# A nanobody against a dienelactone hydrolase family protein

A tryptophan, the only one in the target sequence, sat on a helix in a site otherwise made largely of strands and loops. The target was a dienelactone hydrolase family protein from Pseudoalteromonas prydzensis, possibly a single domain of it, and the binder was a nanobody (VHH).

Target sequence: MQYIIVSDIFGRTAHLTHFARQLHGTSIVVDPYQGQLQAVKDEQQQYYTFMAKCGHDHYLKKLNIILSRVAKPTTLIGFSAGGAAAWRSQAAVKNPHIKKLVAFYPNQVRHYLDLVANIECEFIFAKQEAHFYVLT

Starting nanobody: QVQLVESGGGLVQAGGSLRLSCAASGSTSNIKMMGWYRQAPGKQRELVAAITGSGVRIYADSVKGRFTLSRDNAKNTVYLQMNSLKPEDTAVYYCNVKAERSYWGQGTQVTVSS

Predicted starting complex, target first:
């Protein structure tokens, strides 16, 4: 099984690398910054950087290109902004090799609840997540 | 109006399993989401698992990998298979259906002993 891991706004981190190594199979990391590591740990500052250097719609467009070229059975794993981008991309890209999406804490999906799940999709939320009720 | 019939709660030892069922009837054509919330004494009601009209399954991170939500669309029924139960899963479990408004079941007690 191939995995495509779509990072949150912090991009490639040690935590994400460790997560990727726990997966049994090939893994590919997609990030908003062309592989450039981000030193900032403040969420507000990093969100500003994310919006300036990438943005939610560009992240989606980047992922659309990647998913259109997938030629192996693939599971998508997305975190936060990356989870929402993966959700939007699975609705937009019709590639039969993309088998499943698991999205962790994909808060931005609240703006895209009308999209159709073309593959098996699971969303995972924290117990106290403030935006959970908007999923309905 | 939507009517909910819950079943399947009870007492079980840690590591055990239970299966909850919730059947919706009445005005069911506009159901947007069906699922389960739980509430332990002194705590706020929290989402456990749900399935949307588009078929997306949603899980709290505390139950992912242990609980499985499934739906029988012909019967407007959702099932919660609860495996590897822990004492912290002890709560009243409420079926919830979101349509024009939220509808709630009466609740079923799940008690997990150590």
């Amino acid at each position: 099984m191939q995995y495509i891991i779509v990072s949150d706004i912090f991009g490639r981190t040690a935590h994400l690398t460790h997560f990727a190594r726990q997966l049994h199979g090939t893994s590919i990391v997609v990030d908003p910054y062309q592989g450039q590591l981000q030193a900032v740990k403040d969420e507000q500052q990093q969100y500003y950087t994310f919006m300036a250097k990438c943005g939610h719609d560009h992240y989606l467009k980047k992922l659309n290109i990647i998913l259109s070229r997938v030629a192996k059975p693939t599971t998508l794993i997305g975190f936060s902004a990356g989870g929402a981008a993966a959700w939007r991309s699975q609705a937009a890209v019709k590639n039969p090799h993309i088998k499943k999406l698991v999205a962790f804490y994909p808060n931005q999906v609240r703006h895209y609840l009308d999209l159709v799940a073309n593959i098996e999709c699971e969303f995972i939320f924290a117990k106290q997540e403030a935006h959970f009720y908007v999923l309905t | 109006q939507v009517q909910l019939v819950e079943s399947g709660g009870g007492l079980v030892q840690a590591g055990g399993s239970l299966r909850l069922s919730c059947a919706a009837s009445g005005s069911t054509s506009n159901i947007k989401m069906m699922g389960w919330y739980r509430q332990a004494p002194g705590k706020q009601r929290e989402l456990v698992a749900a399935i949307t009209g588009s078929g997306v399954r949603i899980y709290a991170d505390s139950v992912k990998g242990r609980f499985t939500l499934s739906r029988d669309n012909a019967k407007n029924t959702v099932y919660l298979q609860m495996n590897s139960l822990k004492p912290e899963d002890t709560a009243v479990y409420y079926c919830n259906v979101k349509a024009e408004r939220s509808y709630w079941g009466q609740g079923t007690q799940v008690t997990v002993s150590s």

All structures and outcomes here were predicted by computer, and none was tested experimentally. Numbering runs sequentially along each chain and follows no antibody scheme.

In the starting model, the binder's second complementarity-determining region (CDR2) lay along a target strand, pairing backbone to backbone with its Cys121, Phe123 and Phe125. Framework, CDR1 and CDR3 residues made further contacts. In each round, a script applied one or more replacements to the incumbent, the best design so far.

1. The first round made p.Val56Asn in CDR2, where the valine had rested against target Trp87, Cys121 and Phe123. The change was predicted to hurt binding severely. The variant could not be placed reliably on the target, probably because a polar amide gives up water for little return on such a hydrophobic patch. The starting design remained the incumbent.

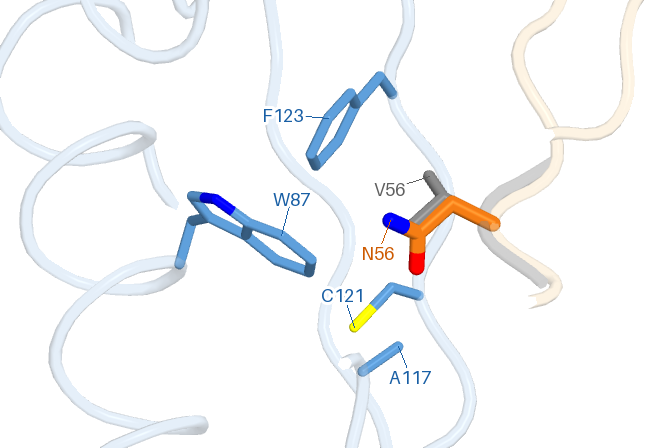
The p.Val56Asn variant laid onto the earlier pose, with the old side chain gray, the new one orange, and target Trp87, Ala117, Cys121 and Phe123 blue. Here and below, any dashes link polar atoms that lie close in one sampled model; the text counts only contacts that most of the models share.

2. Next came p.Ser54Asn + p.Arg57Lys, both in CDR2. Ser54 had grazed target Leu115 and Ala117, while Arg57 had formed salt bridges with target Glu120 and Glu122 and backbone hydrogen bonds with Cys121 and Phe123. Following these replacements, the modelled complex was more stable, and the variant became the incumbent. Asn54 hydrogen-bonded to the backbone of target Leu113 and Leu115, and its own backbone paired with Ala117. Lys57 kept the strand pairing but lost the salt bridges. The new bonds to the target loop plausibly explained the gain, although neither replacement was tried alone.

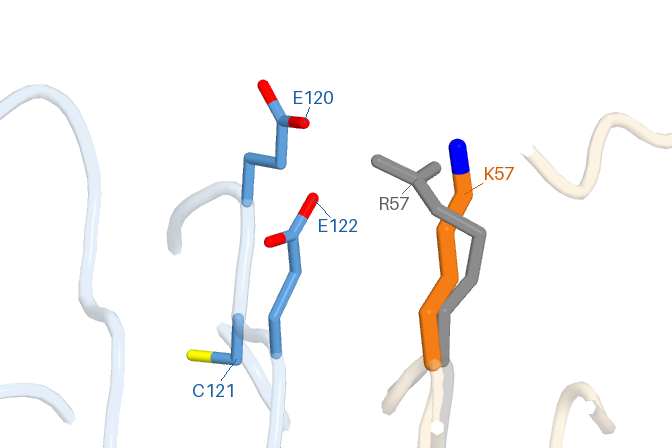
The p.Arg57Lys replacement beside target Glu120, Cys121 and Glu122.

3. The replacement p.Thr52Leu altered a CDR2 residue that had made no consistent contact with the target. With it applied, predicted binding was enhanced, and Leu52 was carried forward. The leucine only brushed target Leu113. Elsewhere, binder Ile58 gained packing on target Phe123, and binder Asp61 lost its packing on Phe125. A subtle resettling of CDR2 may have helped, but the contacts gave no clear explanation.

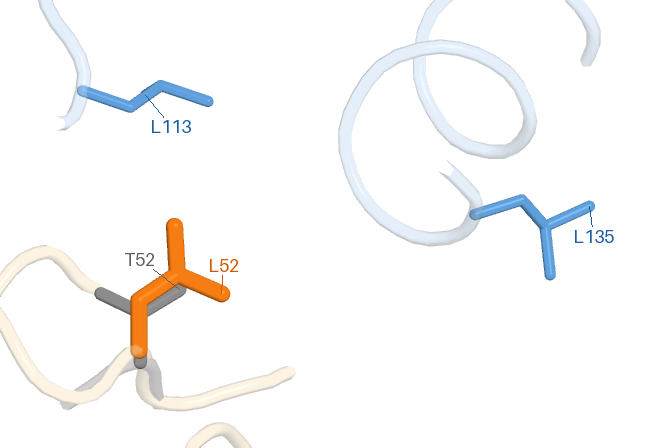
The p.Thr52Leu replacement with target Leu113 and Leu135.

4. In p.Tyr59Phe, a CDR2 tyrosine lost its hydroxyl. It had lain against target Glu122 and Ile124, with backbone hydrogen bonds to Phe123 and Phe125. The takeaway was that predicted binding held about steady, and the incumbent kept Tyr59. Phe59 preserved all those contacts, and binder Asp61 regained packing on target Phe125. The hydroxyl therefore seemed dispensable.

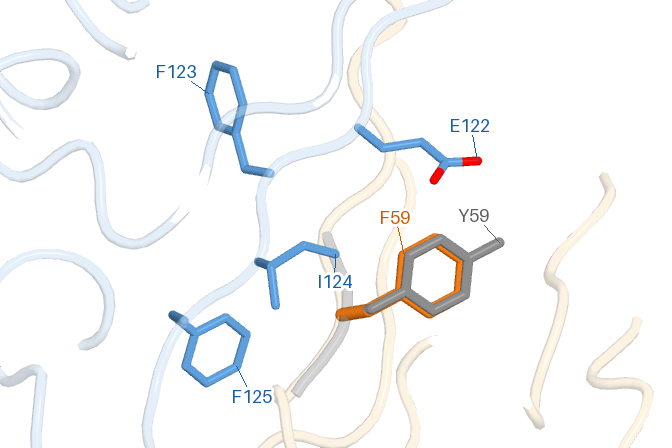
The p.Tyr59Phe replacement beside target Glu122, Phe123, Ile124 and Phe125.

5. The same tyrosine, with its ring on target Glu122 and Ile124, was changed by p.Tyr59Ser. The expected effect on affinity was detrimental, and the incumbent stayed. Ser59 held the backbone pairing and added a hydrogen bond to target Glu122, but the packing disappeared. A small polar side chain apparently could not make up for the surface covered by the ring.

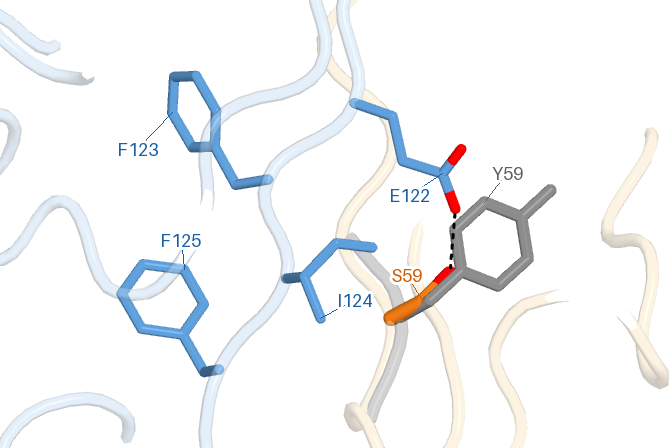
The p.Tyr59Ser replacement with target Glu122, Phe123, Ile124 and Phe125.

6. This round made p.Val56Asp, at the CDR2 valine that now leaned on target Trp87 and Phe123. The change hurt computed binding badly and was discarded. No dependable arrangement of the complex emerged. Burying a carboxylate against aromatic rings is costly, so this result and the earlier asparagine both suggested a need for a nonpolar side chain.

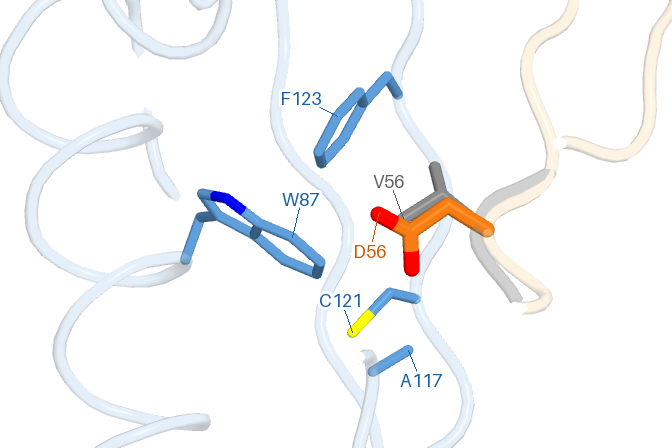
The p.Val56Asp variant laid onto the earlier pose, near target Trp87, Ala117, Cys121 and Phe123.

7. The pair p.Met33Phe + p.Lys57Val spanned CDR1 and CDR2. Met33 had touched target Val134, and Lys57 had paired through its backbone with target Cys121 and Phe123. Following the pair, the complex was predicted to be far less stable, and the incumbent stood. The binding geometry was too uncertain to read contacts from. The rigid phenyl ring may have fitted poorly, or valine may have suited the nearby target glutamates less than lysine did, but the effects could not be separated.

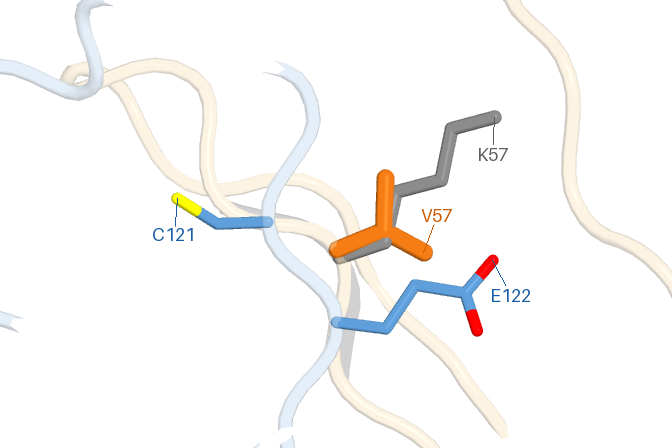
The p.Lys57Val replacement beside target Cys121 and Glu122.

8. The replacement p.Tyr59Gly removed the CDR2 side chain that had covered target Glu122 and Ile124. With it applied, modelled binding was greatly reduced, and Tyr59 was retained. The nanobody no longer had a well-defined position on the target. Like serine, glycine lacks the ring, and its extra flexibility probably also loosened the pairing strand, which would account for the larger loss.

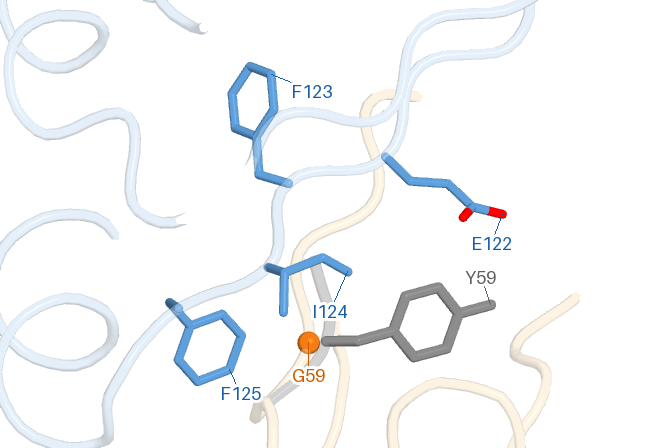
The p.Tyr59Gly variant laid onto the earlier pose, along target Glu122, Phe123, Ile124 and Phe125.

9. Adjacent CDR2 residues changed in p.Lys57His + p.Ile58Val. Lys57 had made backbone bonds to target Cys121 and Phe123, and Ile58 had packed against target Phe123 and Phe125. The takeaway was that predicted binding deteriorated, so neither was kept. His57 and Val58 had the same partners as their predecessors, which left the loss unexplained. The shorter valine may have filled the space less well, though histidine could also have been responsible.

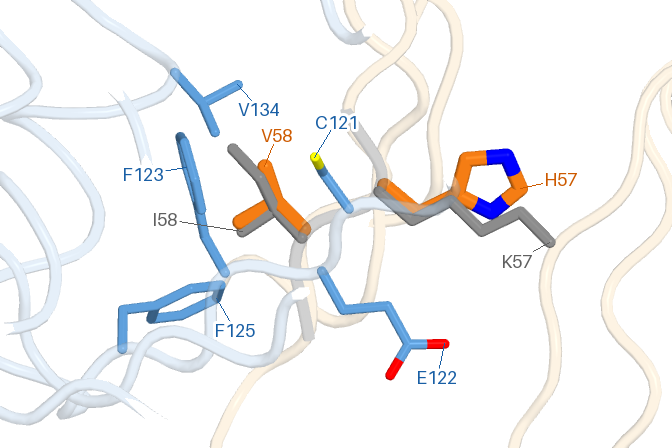
The replacements p.Lys57His + p.Ile58Val among target Cys121, Glu122, Phe123, Phe125 and Val134.

10. The CDR2 asparagine replaced in p.Asn54Trp had touched target Trp87 and hydrogen-bonded to the backbone of Leu113, Leu115 and Ala117. The computed effect on affinity was strongly detrimental, and the incumbent was unchanged. No trustworthy complex was obtained. The indole was probably too bulky beside this loop and could not reproduce the amide's hydrogen bonds.

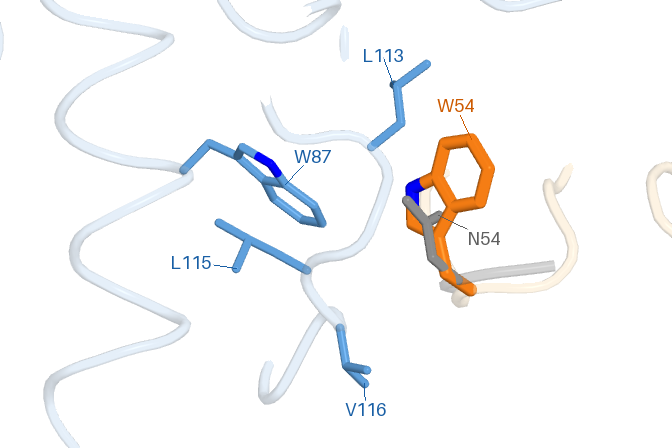
The p.Asn54Trp replacement near target Trp87, Leu113, Leu115 and Val116.

11. This round combined p.Gly55Glu + p.Tyr59Trp in CDR2. Gly55 had lightly touched target Ala117 and Cys121, and Tyr59 had rested on target Glu122 and Ile124. The change was predicted to hurt binding and was not adopted. Glu55 packed against target Ala117, while Trp59 kept only the backbone pairing. The nanobody moved, bringing its Met33 onto target Leu135 and its Leu52 onto Leu113, and its Asn54 lost the hydrogen bonds to the loop. Added bulk at either position may have displaced Asn54, at a cost the new packing did not repay.

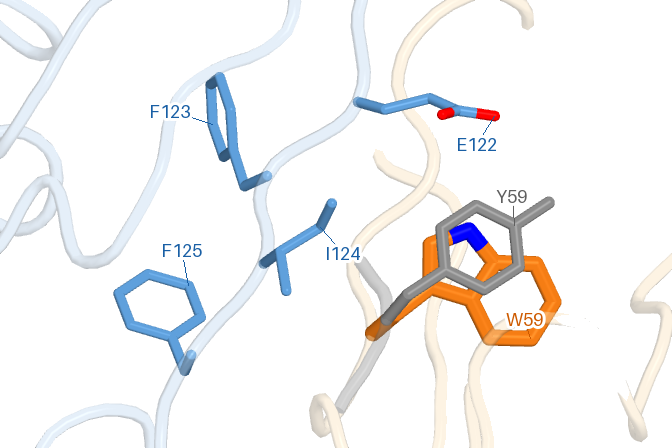
The p.Tyr59Trp replacement beside target Glu122, Phe123, Ile124 and Phe125.

12. Aromatic rings entered CDR2 with p.Asn54Tyr + p.Lys57Phe. Asn54 had contacted target Trp87 and the loop backbone, and Lys57 had paired with target Cys121 and Phe123. Following these replacements, the modelled complex was much less stable, and both were dropped. The binder shifted, and Tyr54 found no lasting contact, although Phe57 maintained the strand pairing. Loss of the asparagine's bonds seemed the likeliest cause, but a contribution from Phe57 could not be excluded.

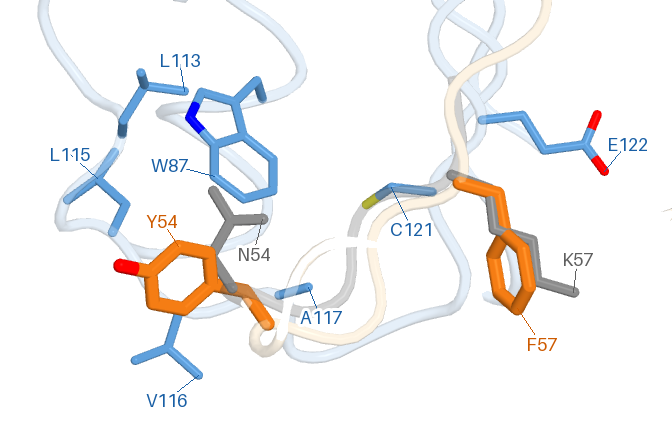
The replacements p.Asn54Tyr + p.Lys57Phe with target Trp87, Leu113, Leu115, Ala117, Cys121 and Glu122.

13. The replacement p.Ile58Leu exchanged isomers at the CDR2 position lying against target Phe123 and Phe125. With it applied, binding was predicted to be enhanced, and this design became the incumbent. Leu58 kept both phenylalanines and also reached target Tyr133. In the framework, Asp61 regained packing on target Phe125, and Leu47 lost contact with target Ala130. Leucine branches farther from the backbone than isoleucine, which probably fitted this aromatic cluster better.

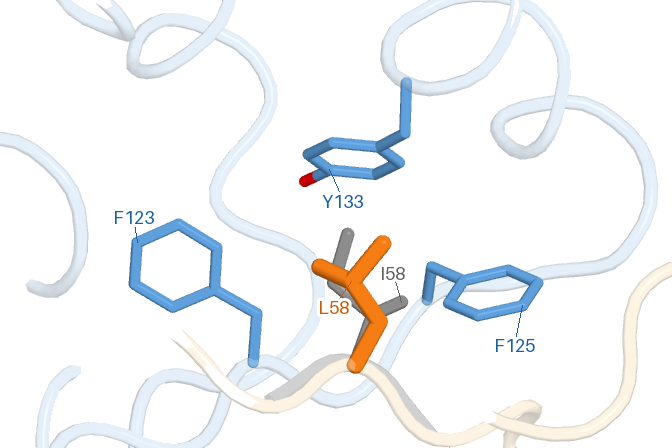
The p.Ile58Leu replacement among target Phe123, Phe125 and Tyr133.

14. In p.Asn54Ile, a hydrocarbon replaced the CDR2 amide at the position bonded to the backbone of target Leu113, Leu115 and Ala117. The takeaway was that computed binding deteriorated sharply, and Asn54 stayed. The variant had no credible placement on the target. Isoleucine is only moderately larger than asparagine, so missing side-chain hydrogen bonds probably mattered here in addition to shape.

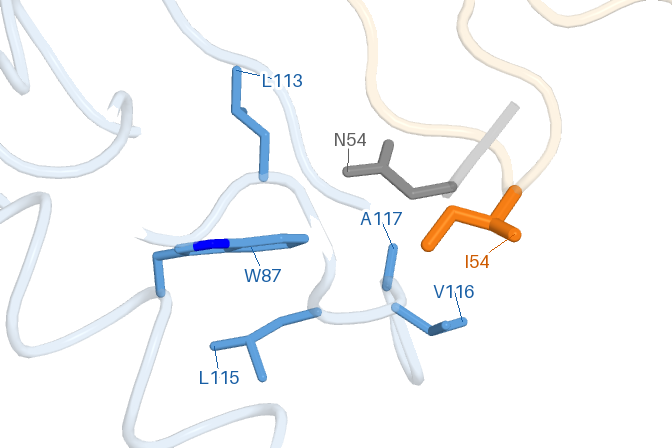
The p.Asn54Ile variant laid onto the earlier pose, near target Trp87, Leu113, Leu115, Val116 and Ala117.

15. The CDR2 pair p.Asn54Arg + p.Tyr59Trp replaced the asparagine bonded to the target loop and the tyrosine lying on target Glu122 and Ile124. The predicted effect on affinity was heavily detrimental, and the incumbent remained. Arg54 made no persistent contact, and Trp59 retained only its backbone bonds. The binder settled differently: its Glu46 met target Lys127, its Val56 met Cys121, its Ala60 left Phe125, and its Lys64 traded Phe104 for a salt bridge with Glu122. The new contacts apparently could not offset the lost loop bonds and ring packing, though each replacement's share was unknown.

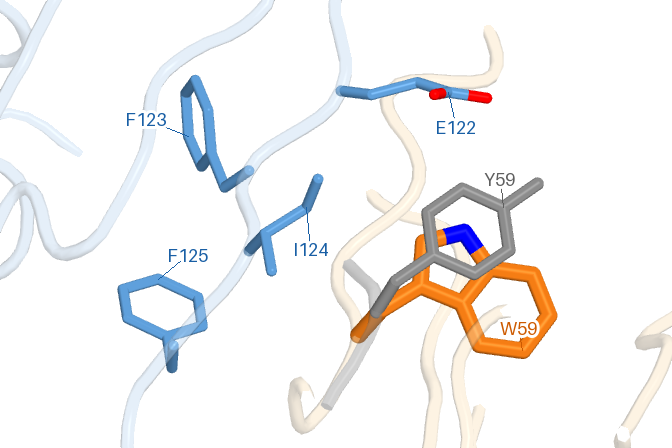
The p.Tyr59Trp replacement along target Glu122, Phe123, Ile124 and Phe125.

16. The replacement p.Val56Asn was applied to the current incumbent, whose CDR2 valine sat against target Trp87 and Phe123. The change hurt predicted binding severely and was rejected. As in round 1, no reliable complex was found. The gains made elsewhere seemingly had not relieved the need for a nonpolar contact with these rings.

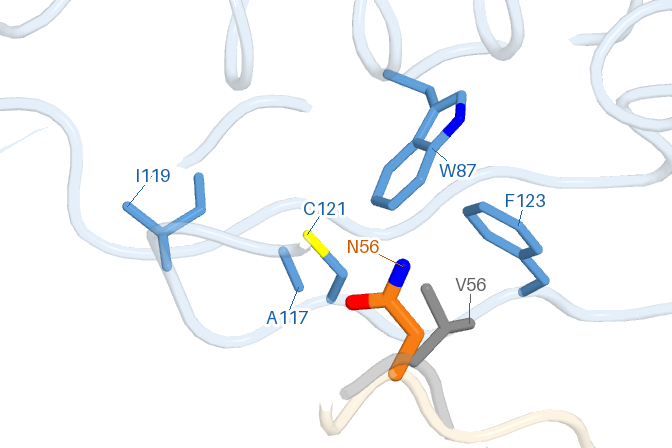
The p.Val56Asn variant laid onto the earlier pose, with target Trp87, Ala117, Ile119, Cys121 and Phe123.

17. In p.Asn54Asp, a carboxylate of nearly the same shape replaced the CDR2 amide. The asparagine had bonded to the backbone of target Leu113, Leu115 and Ala117. Following the replacement, the computed complex was far less stable, and the incumbent was kept. Asp54 merely skimmed target Trp87, Leu115 and Ala117, while binder Val56 gained contact with Cys121. A charged aspartate side chain cannot donate hydrogen bonds, which suggested that the asparagine had served as a donor to the loop's backbone carbonyls.

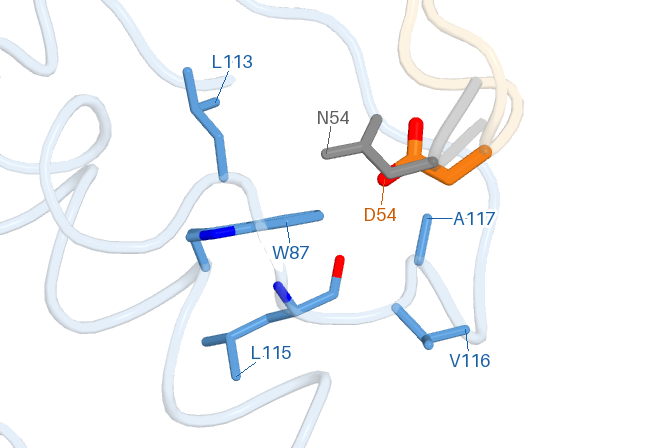
The p.Asn54Asp replacement near target Trp87, Leu113, Leu115, Val116 and Ala117.

The best design overall was the incumbent from round 13, carrying p.Thr52Leu + p.Ser54Asn + p.Arg57Lys + p.Ile58Leu. It was predicted to bind far better than the starting nanobody, and its interface was modelled with confidence.

Final nanobody: QVQLVESGGGLVQAGGSLRLSCAASGSTSNIKMMGWYRQAPGKQRELVAAILGNGVKLYADSVKGRFTLSRDNAKNTVYLQMNSLKPEDTAVYYCNVKAERSYWGQGTQVTVSS

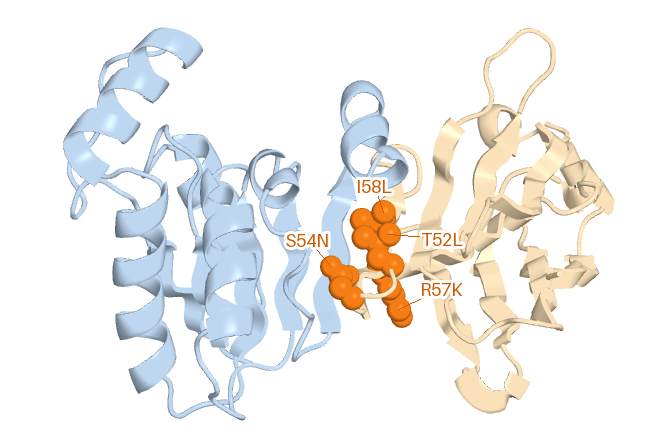
The whole final complex, with the target pale blue, the binder pale orange, and the side chains that differ from the start as orange spheres.

Taken together, the predictions favored a binder that paired with the target strand from Cys121 to Phe125, using the backbone of its own residues 57, 59 and 61. The framework supported this pairing, with Leu47, Ala60 and Asp61 against target Phe125, Asp61 bonded to target Tyr105, and Lys64 against target Phe104 and Ile124.

Among CDR2 side chains, they favored asparagine at 54 to hydrogen-bond with the target loop, nonpolar valine at 56 against target Trp87 and Phe123, and leucine at 58 among target Phe123, Phe125 and Tyr133. Position 59 did about equally well with tyrosine or phenylalanine over target Glu122 and Ile124. Leucine at 52 helped for unclear reasons, and lysine served at 57 without the original salt bridges.

The predictions disfavored asparagine or aspartate at 56, bulky, hydrophobic or charged substitutes for Asn54, and small residues at 59. Phe33, Glu55, Val58, Trp59 and the other residues tried at 57 appeared only in combinations that fared worse, so their individual effects remained unresolved.